# Residue replacements in a minibinder against a Tol-Pal thioesterase

The target is the Tol-Pal system-associated acyl-CoA thioesterase from Pseudomonadota.

Target sequence: MPAHQFPVRVYYEDTDHGGVVYHANYLKFMERARTEFMRSRGVELDQCEAQFDVIFAVTTAHVHFIKPARFNELLTVHTSIKKCAGARIYFEQRISRQHADEPPCELIHADITVASISRHGAVRRIPQQLQQCLTT

Starting binder sequence: QSKKYVFSLELKSKNYTIRARIVFDPEENTLPIEFTLSRNGDGDDDDDDDAAGLFRAAWKAALLILSLF

Modelled complex:
């Protein structure tokens, strides 16, 4: 399956005085992209909580900051699932920037693991309905 | 010798403690983050406790720490 793509424009609010995106903001972009990945697979996170008592919480993240993004660049967050097993989803995310006349430049690579938990913190196996949506 | 920035934080609720370990390596430009959840020894069986909310708060706190870089 090709990776899901989520566009993000860099605004001044995302950057430091040198015009580069704060490290934390890449994680925010990736979080938005994971939510939209789930939506594109038919999974609305608020409905997961309401119907299955399932919340997805980040348990680990390994992020490599390859090159900085700067004000007014148009970025693409690429999201795919490496593995969905038991109570965990293993995401791979990359952020690139694209200019029309140039090949894409990779800025960020990340491996992000989320766990399926109840509101009260109990680890939950990912419901089969959701696994089918995420792995097809 | 590279210097790594290591941050630890702890958030508690009635029944749960979440700990985060954040390591930023500015020479390799890598950032491993790990969250662990444990049940408090003096907790009760009351279902008012929102462990999912505790994870969300810990994530936001980690982002605030990272804004220092």
């Amino acid at each position: 399956m090709p990776a899901h793509q989520f566009p993000v424009r860099v605004y001044y609010e995302d950057t430091d005085h040198g015009g580069v995106v704060y490290h934390a903001n890449y994680l925010k972009f990736m979080e938005r992209a994971r939510t939209e990945f789930m939506r594109s697979r038919g999974v609305e996170l608020d409905q997961c909580e309401a119907q299955f008592d399932v919340i997805f919480a980040v348990t680990t993240a390994h992020v490599h900051f390859i090159k900085p993004a700067r004000f007014n660049e148009l970025l693409t967050v690429h999201t795919s699932i490496k593995k969905c097993a038991g109570a965990r989803i293993y995401f791979e995310q990359r952020i690139s920037r694209q200019h029309a006349d140039e090949p894409p430049c990779e800025l960020i690579h990340a491996d992000i693991t989320v766990a399926s938990i109840s509101r009260h913190g109990a680890v939950r196996r990912i419901p089969q309905q959701l696994q089918q949506c995420l792995t097809t | 010798q590279s210097k790594k920035y290591v941050f630890s934080l702890e958030l508690k609720s009635k029944n749960y403690t979440i700990r985060a370990r954040i390591v930023f390596d500015p020479e390799e430009n890598t950032l491993p983050i790990e969250f662990t959840l444990s049940r408090n020894g003096d907790g009760d069986d009351d279902d008012d406790d929102d462990a999912a909310g505790l994870f969300r708060a810990a994530w936001k706190a980690a982002l605030l720490i990272l804004s220092l870089f």

All structures and binding outcomes described here are computational predictions, and none has been measured experimentally.

(1) The first mutant combines D47N and F55L. Binder D47, in a loop, only grazes target H120, while F55, in the helix, rests on target A57 and I117. Predicted binding is weaker than for the starting design, which remains the current lead. N47 makes no persistent contact, and L55 keeps both partners of the phenylalanine. These small differences do not explain the loss or show which replacement causes it.

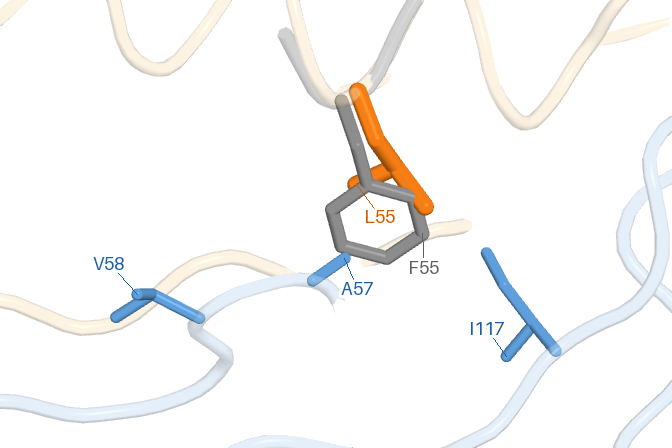
Binder F55L beside target A57, V58 and I117, with the old side chain in gray, the new one in orange and target residues in blue. In every panel, a dashed line is a polar contact in that particular model; the text goes by what most predictions agree on, which may be fewer bonds.

(2) L66V shortens a binder helix residue that touches target A24. The replacement is computed to be favorable and is carried forward. V66 meets target H23, A24 and L27, although the backbone of binder F69 loses its hydrogen bond to target H23. The compact, branched valine probably fits more closely against this target helix than leucine does.

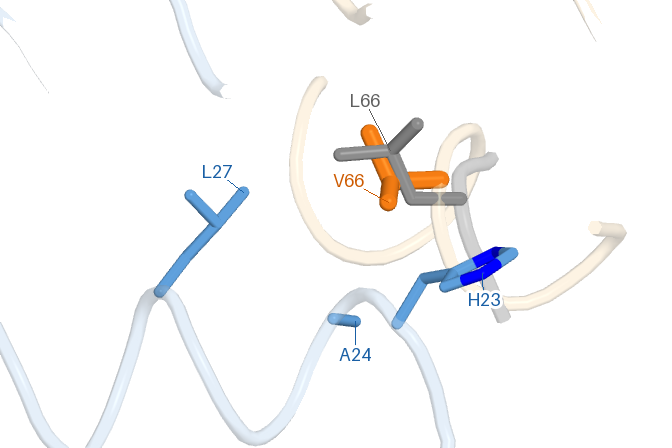
Binder L66V with target H23, A24 and L27.

(3) F35Y is paired with F69H. Binder F35, in the third strand, lies against target V58 and T59 and shares a backbone hydrogen bond with the latter; the terminal F69 only brushes target H23. The mutant scores far below the current lead and is dropped. It has no reliably predicted placement on the target, so its contacts cannot be read. Both replacements add polarity to a nonpolar side chain, and either could be responsible.

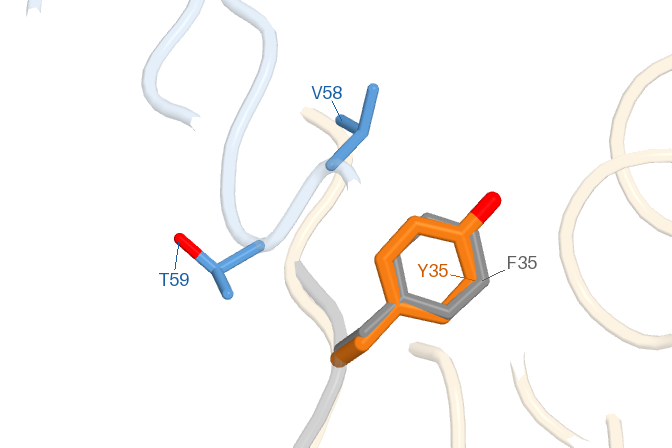
Binder F35Y with target V58 and T59.

(4) N29W and F55N are made together. Binder N29 contacts target F65 and pairs with its backbone, and binder F55 covers target A57 and I117. Predicted binding is much weaker, and the current lead stands. W29 keeps the pairing and also reaches target H23, but N55 scarcely meets target A57 and V58. Binder F24 loses target H23, and a salt bridge between binder R56 and target E49 disappears. A polar amide probably suits the nonpolar patch poorly, though the tryptophan may also displace binder F24.

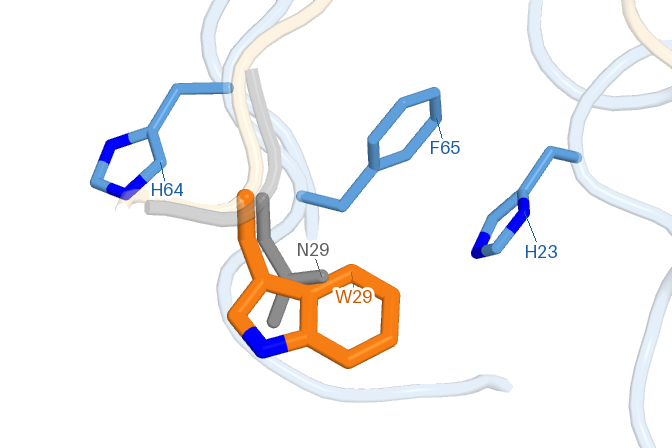
Binder N29W near target H23, H64 and F65.

(5) E34K reverses the charge of a binder strand residue lying against target T60. The mutant scores about level with the current lead and is not adopted. K34 touches the same threonine, which suggests that charge matters little for this contact.

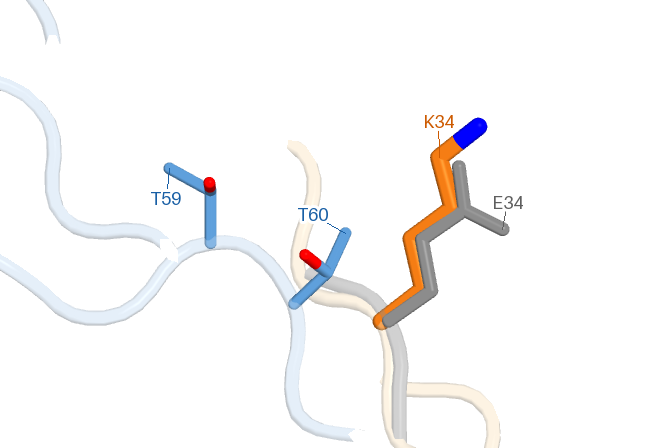
Binder E34K with target T59 and T60.

(6) This mutant carries L31N and A51Q. Binder L31 pairs with the backbone of target V63 and leans on target F65; binder A51 pairs with the backbone of target R119 and touches target H120. The combination is computed to be strongly unfavorable and is discarded. No dependable bound arrangement emerges. Losing a hydrophobic side chain next to the target phenylalanine is a plausible cause, but it cannot be separated from the enlargement of binder residue 51.

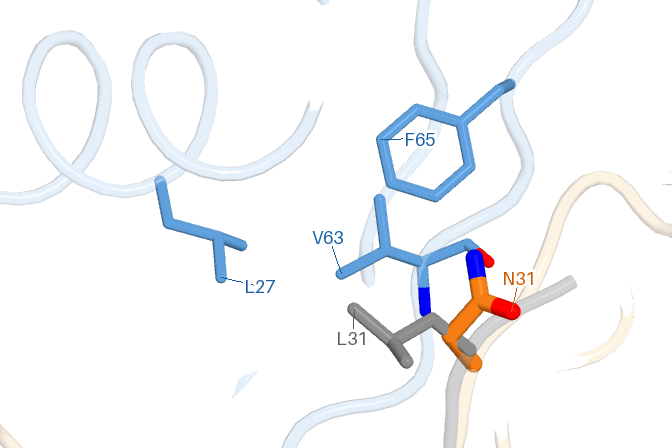
Binder L31N, overlaid on the earlier design's pose, with target L27, V63 and F65.

(7) E34Q removes the charge from the binder glutamate next to target T60 while preserving its size. Predicted binding is essentially unchanged, and the current lead keeps E34. Q34 maintains the threonine contact, as lysine does, so acidic, basic and neutral side chains all appear acceptable here.

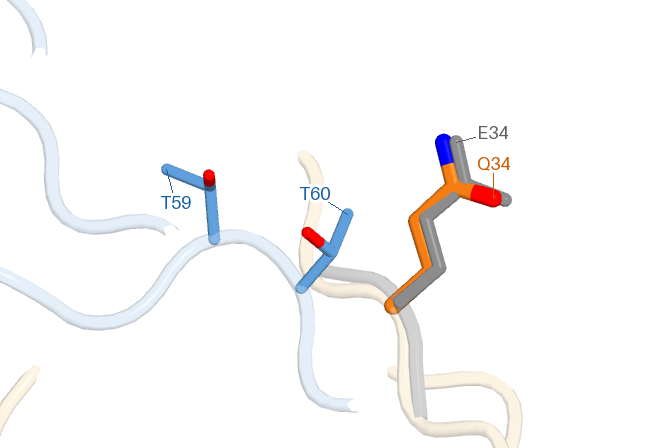
Binder E34Q with target T59 and T60.

(8) Y16H and S67H introduce two histidines. Binder Y16, in the second strand, touches target H120 and hydrogen bonds to its backbone; S67, in the helix, hardly reaches target Y22 and A24. The mutant scores above the current lead and takes its place. H16 retains only marginal contact with target H120, whereas H67 settles against target Y22. Contact between these two rings may outweigh the lost hydrogen bond, although neither replacement is tested alone.

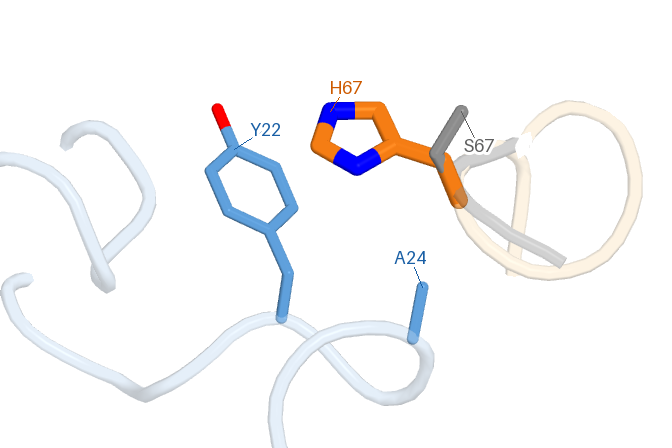
Binder S67H beside target Y22 and A24.

(9) D49L accompanies W59L. The backbone of binder loop residue D49 hydrogen bonds to target H120, and binder W59 lies on target V58 while hydrogen bonding to target E31. Predicted binding is far weaker, so neither is kept. L49 has no lasting contact, and L59 only skims target E31. Binder F24 and V66 also lose target F65 and L27, respectively, and gains elsewhere do not compensate. Leucine offers neither the broad surface nor the NH donor of tryptophan, which may account for part of the loss.

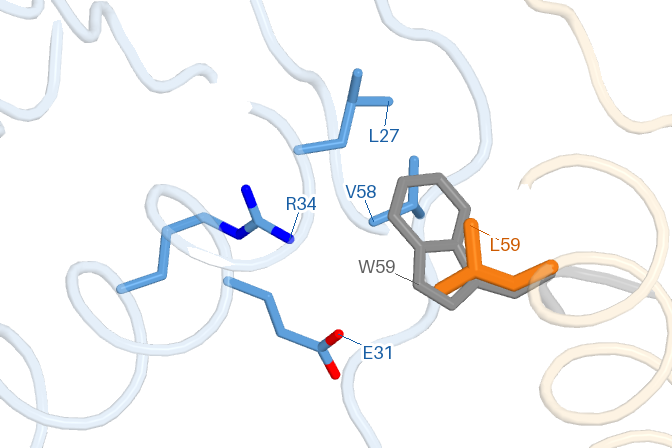
Binder W59L among target L27, E31, R34 and V58.

(10) L31F and D49T alter the binder leucine that meets target V63 and F65 and the aspartate whose backbone bonds to target H120. The pair is computed to be highly unfavorable, leaving the current lead in place. F31 preserves the leucine's contacts, but T49 loses the hydrogen bond, and binder F24 separates from target H23 and F65. The larger ring may crowd F24, with the loosened loop as a possible second cost.

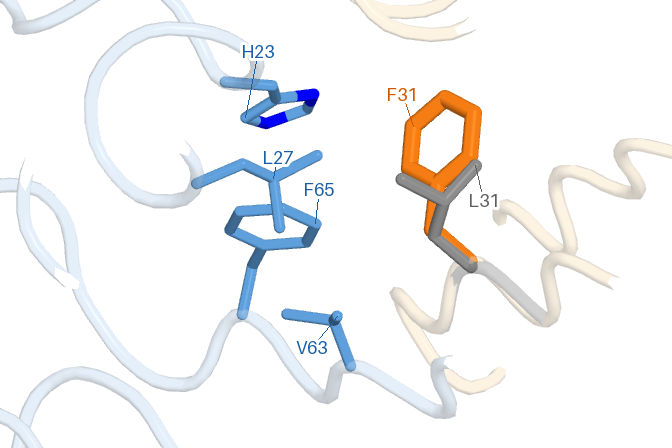
Binder L31F with target H23, L27, V63 and F65.

(11) N29L and F35H change both ends of the binder segment that pairs with a target strand. Binder N29 touches target F65 and binder F35 touches target T59, each with a backbone hydrogen bond. The mutant scores far below the current lead and is set aside. Its position on the target is too uncertain to assign contacts. A more polar ring at position 35 may disturb the pairing, but the leucine could also contribute.

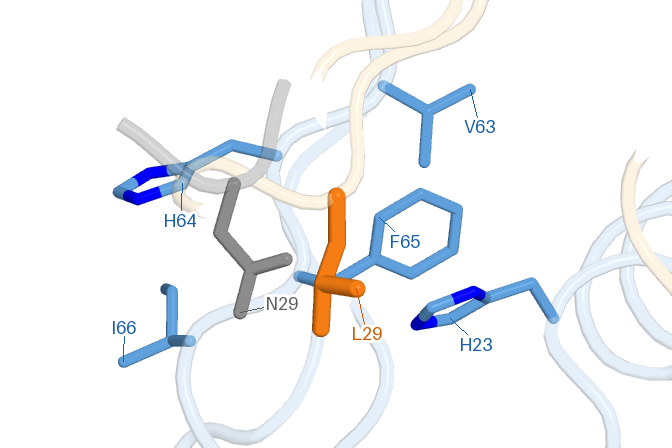
Binder N29L, overlaid on the earlier design's pose, with target H23, V63, H64, F65 and I66.

(12) F35Y is now combined with A51L. Binder F35 pairs with target T59, while binder A51 bonds to the backbone of target R119 and contacts target H120. Predicted binding is weaker, and the mutant is not retained. Both backbone bonds survive, L51 lies against target I117 and G121 instead of H120, and binder E34 loses target T60. The added hydroxyl or the bulkier leucine may shift the fit enough to disturb neighboring contacts.

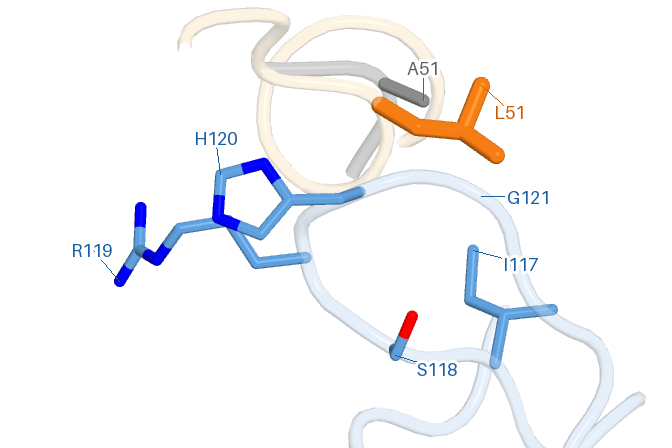
Binder A51L with target I117, S118, R119, H120 and G121.

(13) This mutant joins F35Y, at the binder's contact with target T59, to R56M, which replaces the helix arginine that forms a salt bridge with target E49. It is computed to be strongly unfavorable and is dropped. Y35 stays paired, but the uncharged M56 cannot form the bridge and merely grazes target I55. New links from binder H16 and D50 to target H120 and R119, respectively, do not make up the difference. The lost charge pair probably matters, though binder E34 again leaves target T60, suggesting a cost from the tyrosine too.

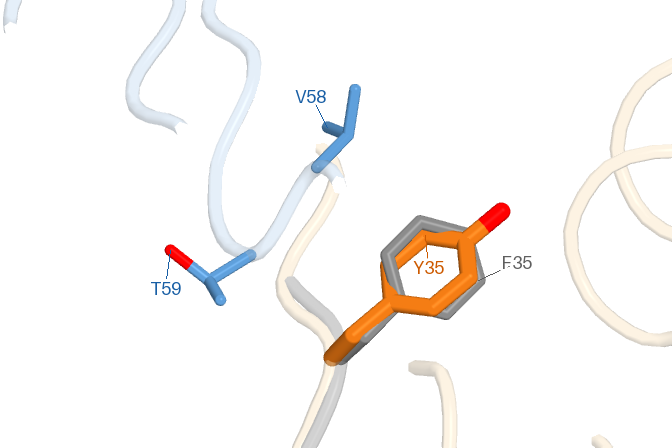
Binder F35Y beside target V58 and T59.

(14) E34H and V66M replace the binder glutamate on target T60 and the valine on target H23, A24 and L27. Predicted binding is much weaker, and the current lead is unchanged. H34 makes only glancing contact with target T59 and T60, and M66 keeps just target A24, while the backbone of binder F69 regains its bond to target H23. This resembles the earlier arrangement with L66 and suggests that longer side chains fit less well there, although the histidine may share responsibility.

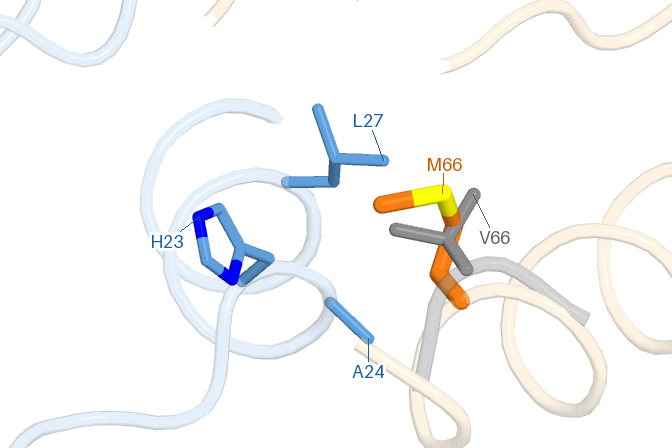
Binder V66M with target H23, A24 and L27.

(15) D50E and F69L affect binder loop residues that lie just within reach of target R119 and H23, respectively. The mutant scores about the same as the current lead and is not carried forward. Both new side chains remain peripheral, which probably explains the tolerance. Binder F35 gains target V58, while binder D49 loses its backbone bond to target H120.

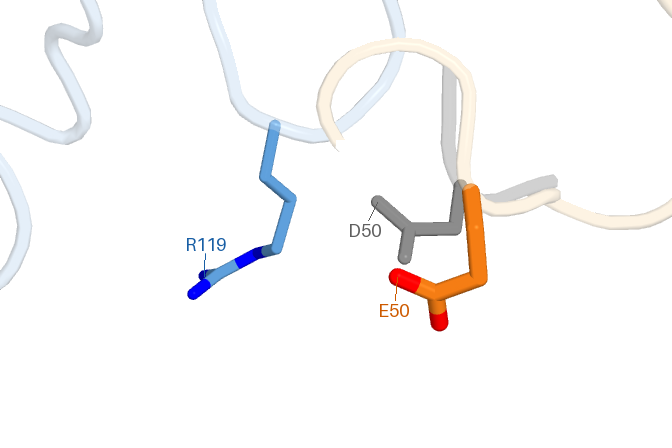
Binder D50E near target R119.

(16) H67Q exchanges the binder ring resting on target Y22 for an amide. The replacement is computed to be neutral, so H67 stays. Q67 still lies against the tyrosine, and binder F35 picks up target V58. A side chain long enough to reach target Y22 seems sufficient, whether or not it is aromatic.

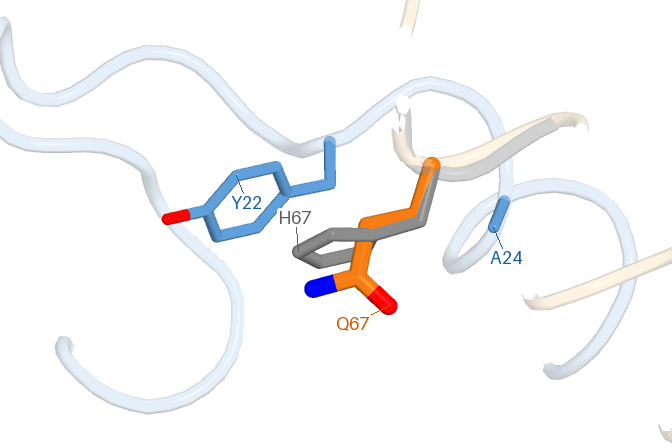
Binder H67Q with target Y22 and A24.

(17) E34W and A52Y add two large aromatic residues. Binder E34 contacts target T60; binder A52 sits against target I55 and R119 and bonds to the backbone of the latter. Predicted binding is about as before, and the current lead is kept. W34 remains on target T60. Y52 spreads over target E49, D53, V54, I55, S118 and R119, with hydrogen bonds to D53, V54 and R119, and binder H16 bonds to the backbone of target H120. The contacts do not explain why this broader interface brings no gain.

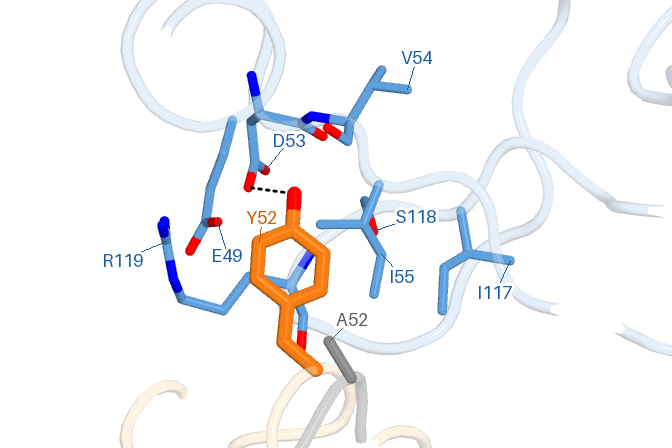
Binder A52Y among target E49, D53, V54, I55, I117, S118 and R119.

(18) F55V and F69L remove two binder rings, the first lying on target A57 and I117 and the second only brushing target H23. Predicted binding is stronger, and this mutant becomes the current lead. V55 keeps target A57 alone, L69 stays peripheral, and binder F35 gains target V58. Since F69L also appears in the neutral mutant 15, valine is the likelier contributor, though it is not isolated. It may let the helix sit closer, but the V58 contact also arises in neutral mutants and is not a sufficient explanation.

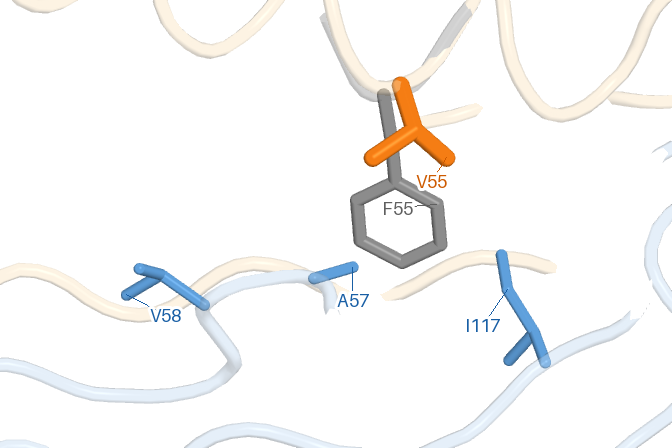
Binder F55V with target A57, V58 and I117.

(19) N29R and L31F enlarge two binder residues that both touch target F65 and pair with the backbones of target F65 and V63, respectively. The mutant scores far below the current lead and is discarded. The pairing persists, R29 adds a hydrogen bond to the backbone of target I66, and F31 reaches target H23. However, binder F24 loses target F65, and binder D48 loses target H120. F24 gives up contact in both mutants containing L31F, consistent with crowding between the rings.

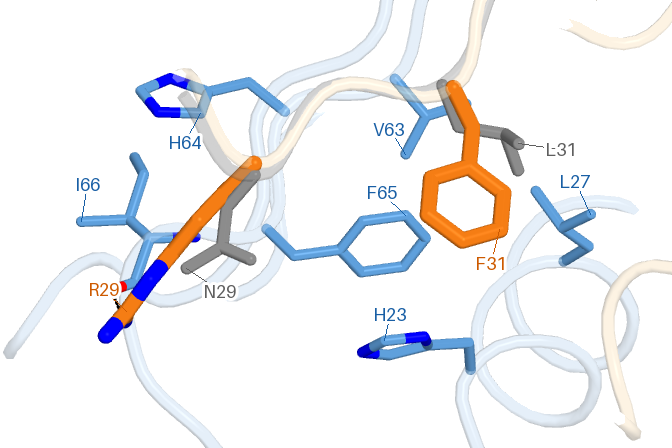
Binder L31F and N29R with target H23, L27, V63, H64, F65 and I66.

The best design overall is mutant 18, which carries Y16H, F55V, L66V, S67H and F69L. Its predicted binding is much stronger than that of the starting design, and its interface is modelled with confidence.

Final binder sequence: QSKKYVFSLELKSKNHTIRARIVFDPEENTLPIEFTLSRNGDGDDDDDDDAAGLVRAAWKAALLIVHLL

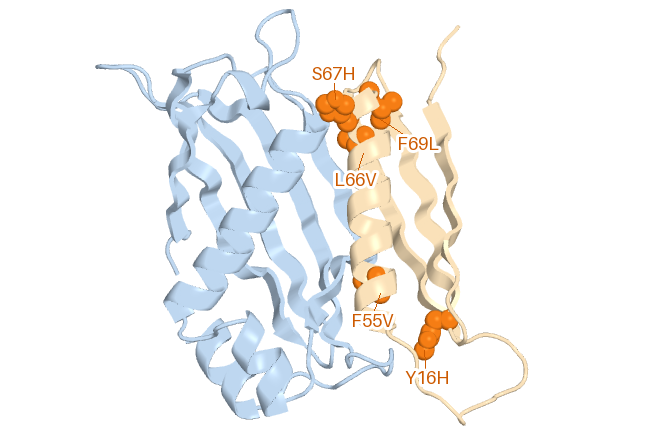
The final complex, with the target in pale blue, the binder in pale orange and side chains that differ from the start as orange spheres.

The predictions favor a binder whose strand residues 29, 31, 33 and 35 pair with the backbones of target F65, V63, A61 and T59. The preferred side chains are asparagine at 29, leucine at 31 and phenylalanine at 35, with room for binder F24 against target H23 and F65. Position 34 accepts either charge or a neutral amide. Along the binder helix, the favored arrangement has valine at 66 against target H23, A24 and L27, valine at 55 on target A57, and histidine or glutamine at 67 reaching target Y22. It retains binder W59 bonded to target E31, R56 paired with target E49, and L63 on target L27 and K28. Binder D49, A51 and A52 hold the target loop at R119 and H120 through backbone hydrogen bonds.

The predictions disfavor more polar rings at binder position 35, asparagine or phenylalanine at 31, longer side chains at 51 or 66, asparagine at 55, and the loss of N29, D49, R56 or W59. Most of these cautions come from paired replacements, so their individual weights are uncertain. Overall, compact side chains that preserve neighboring contacts appear more useful than bulk added to the interface.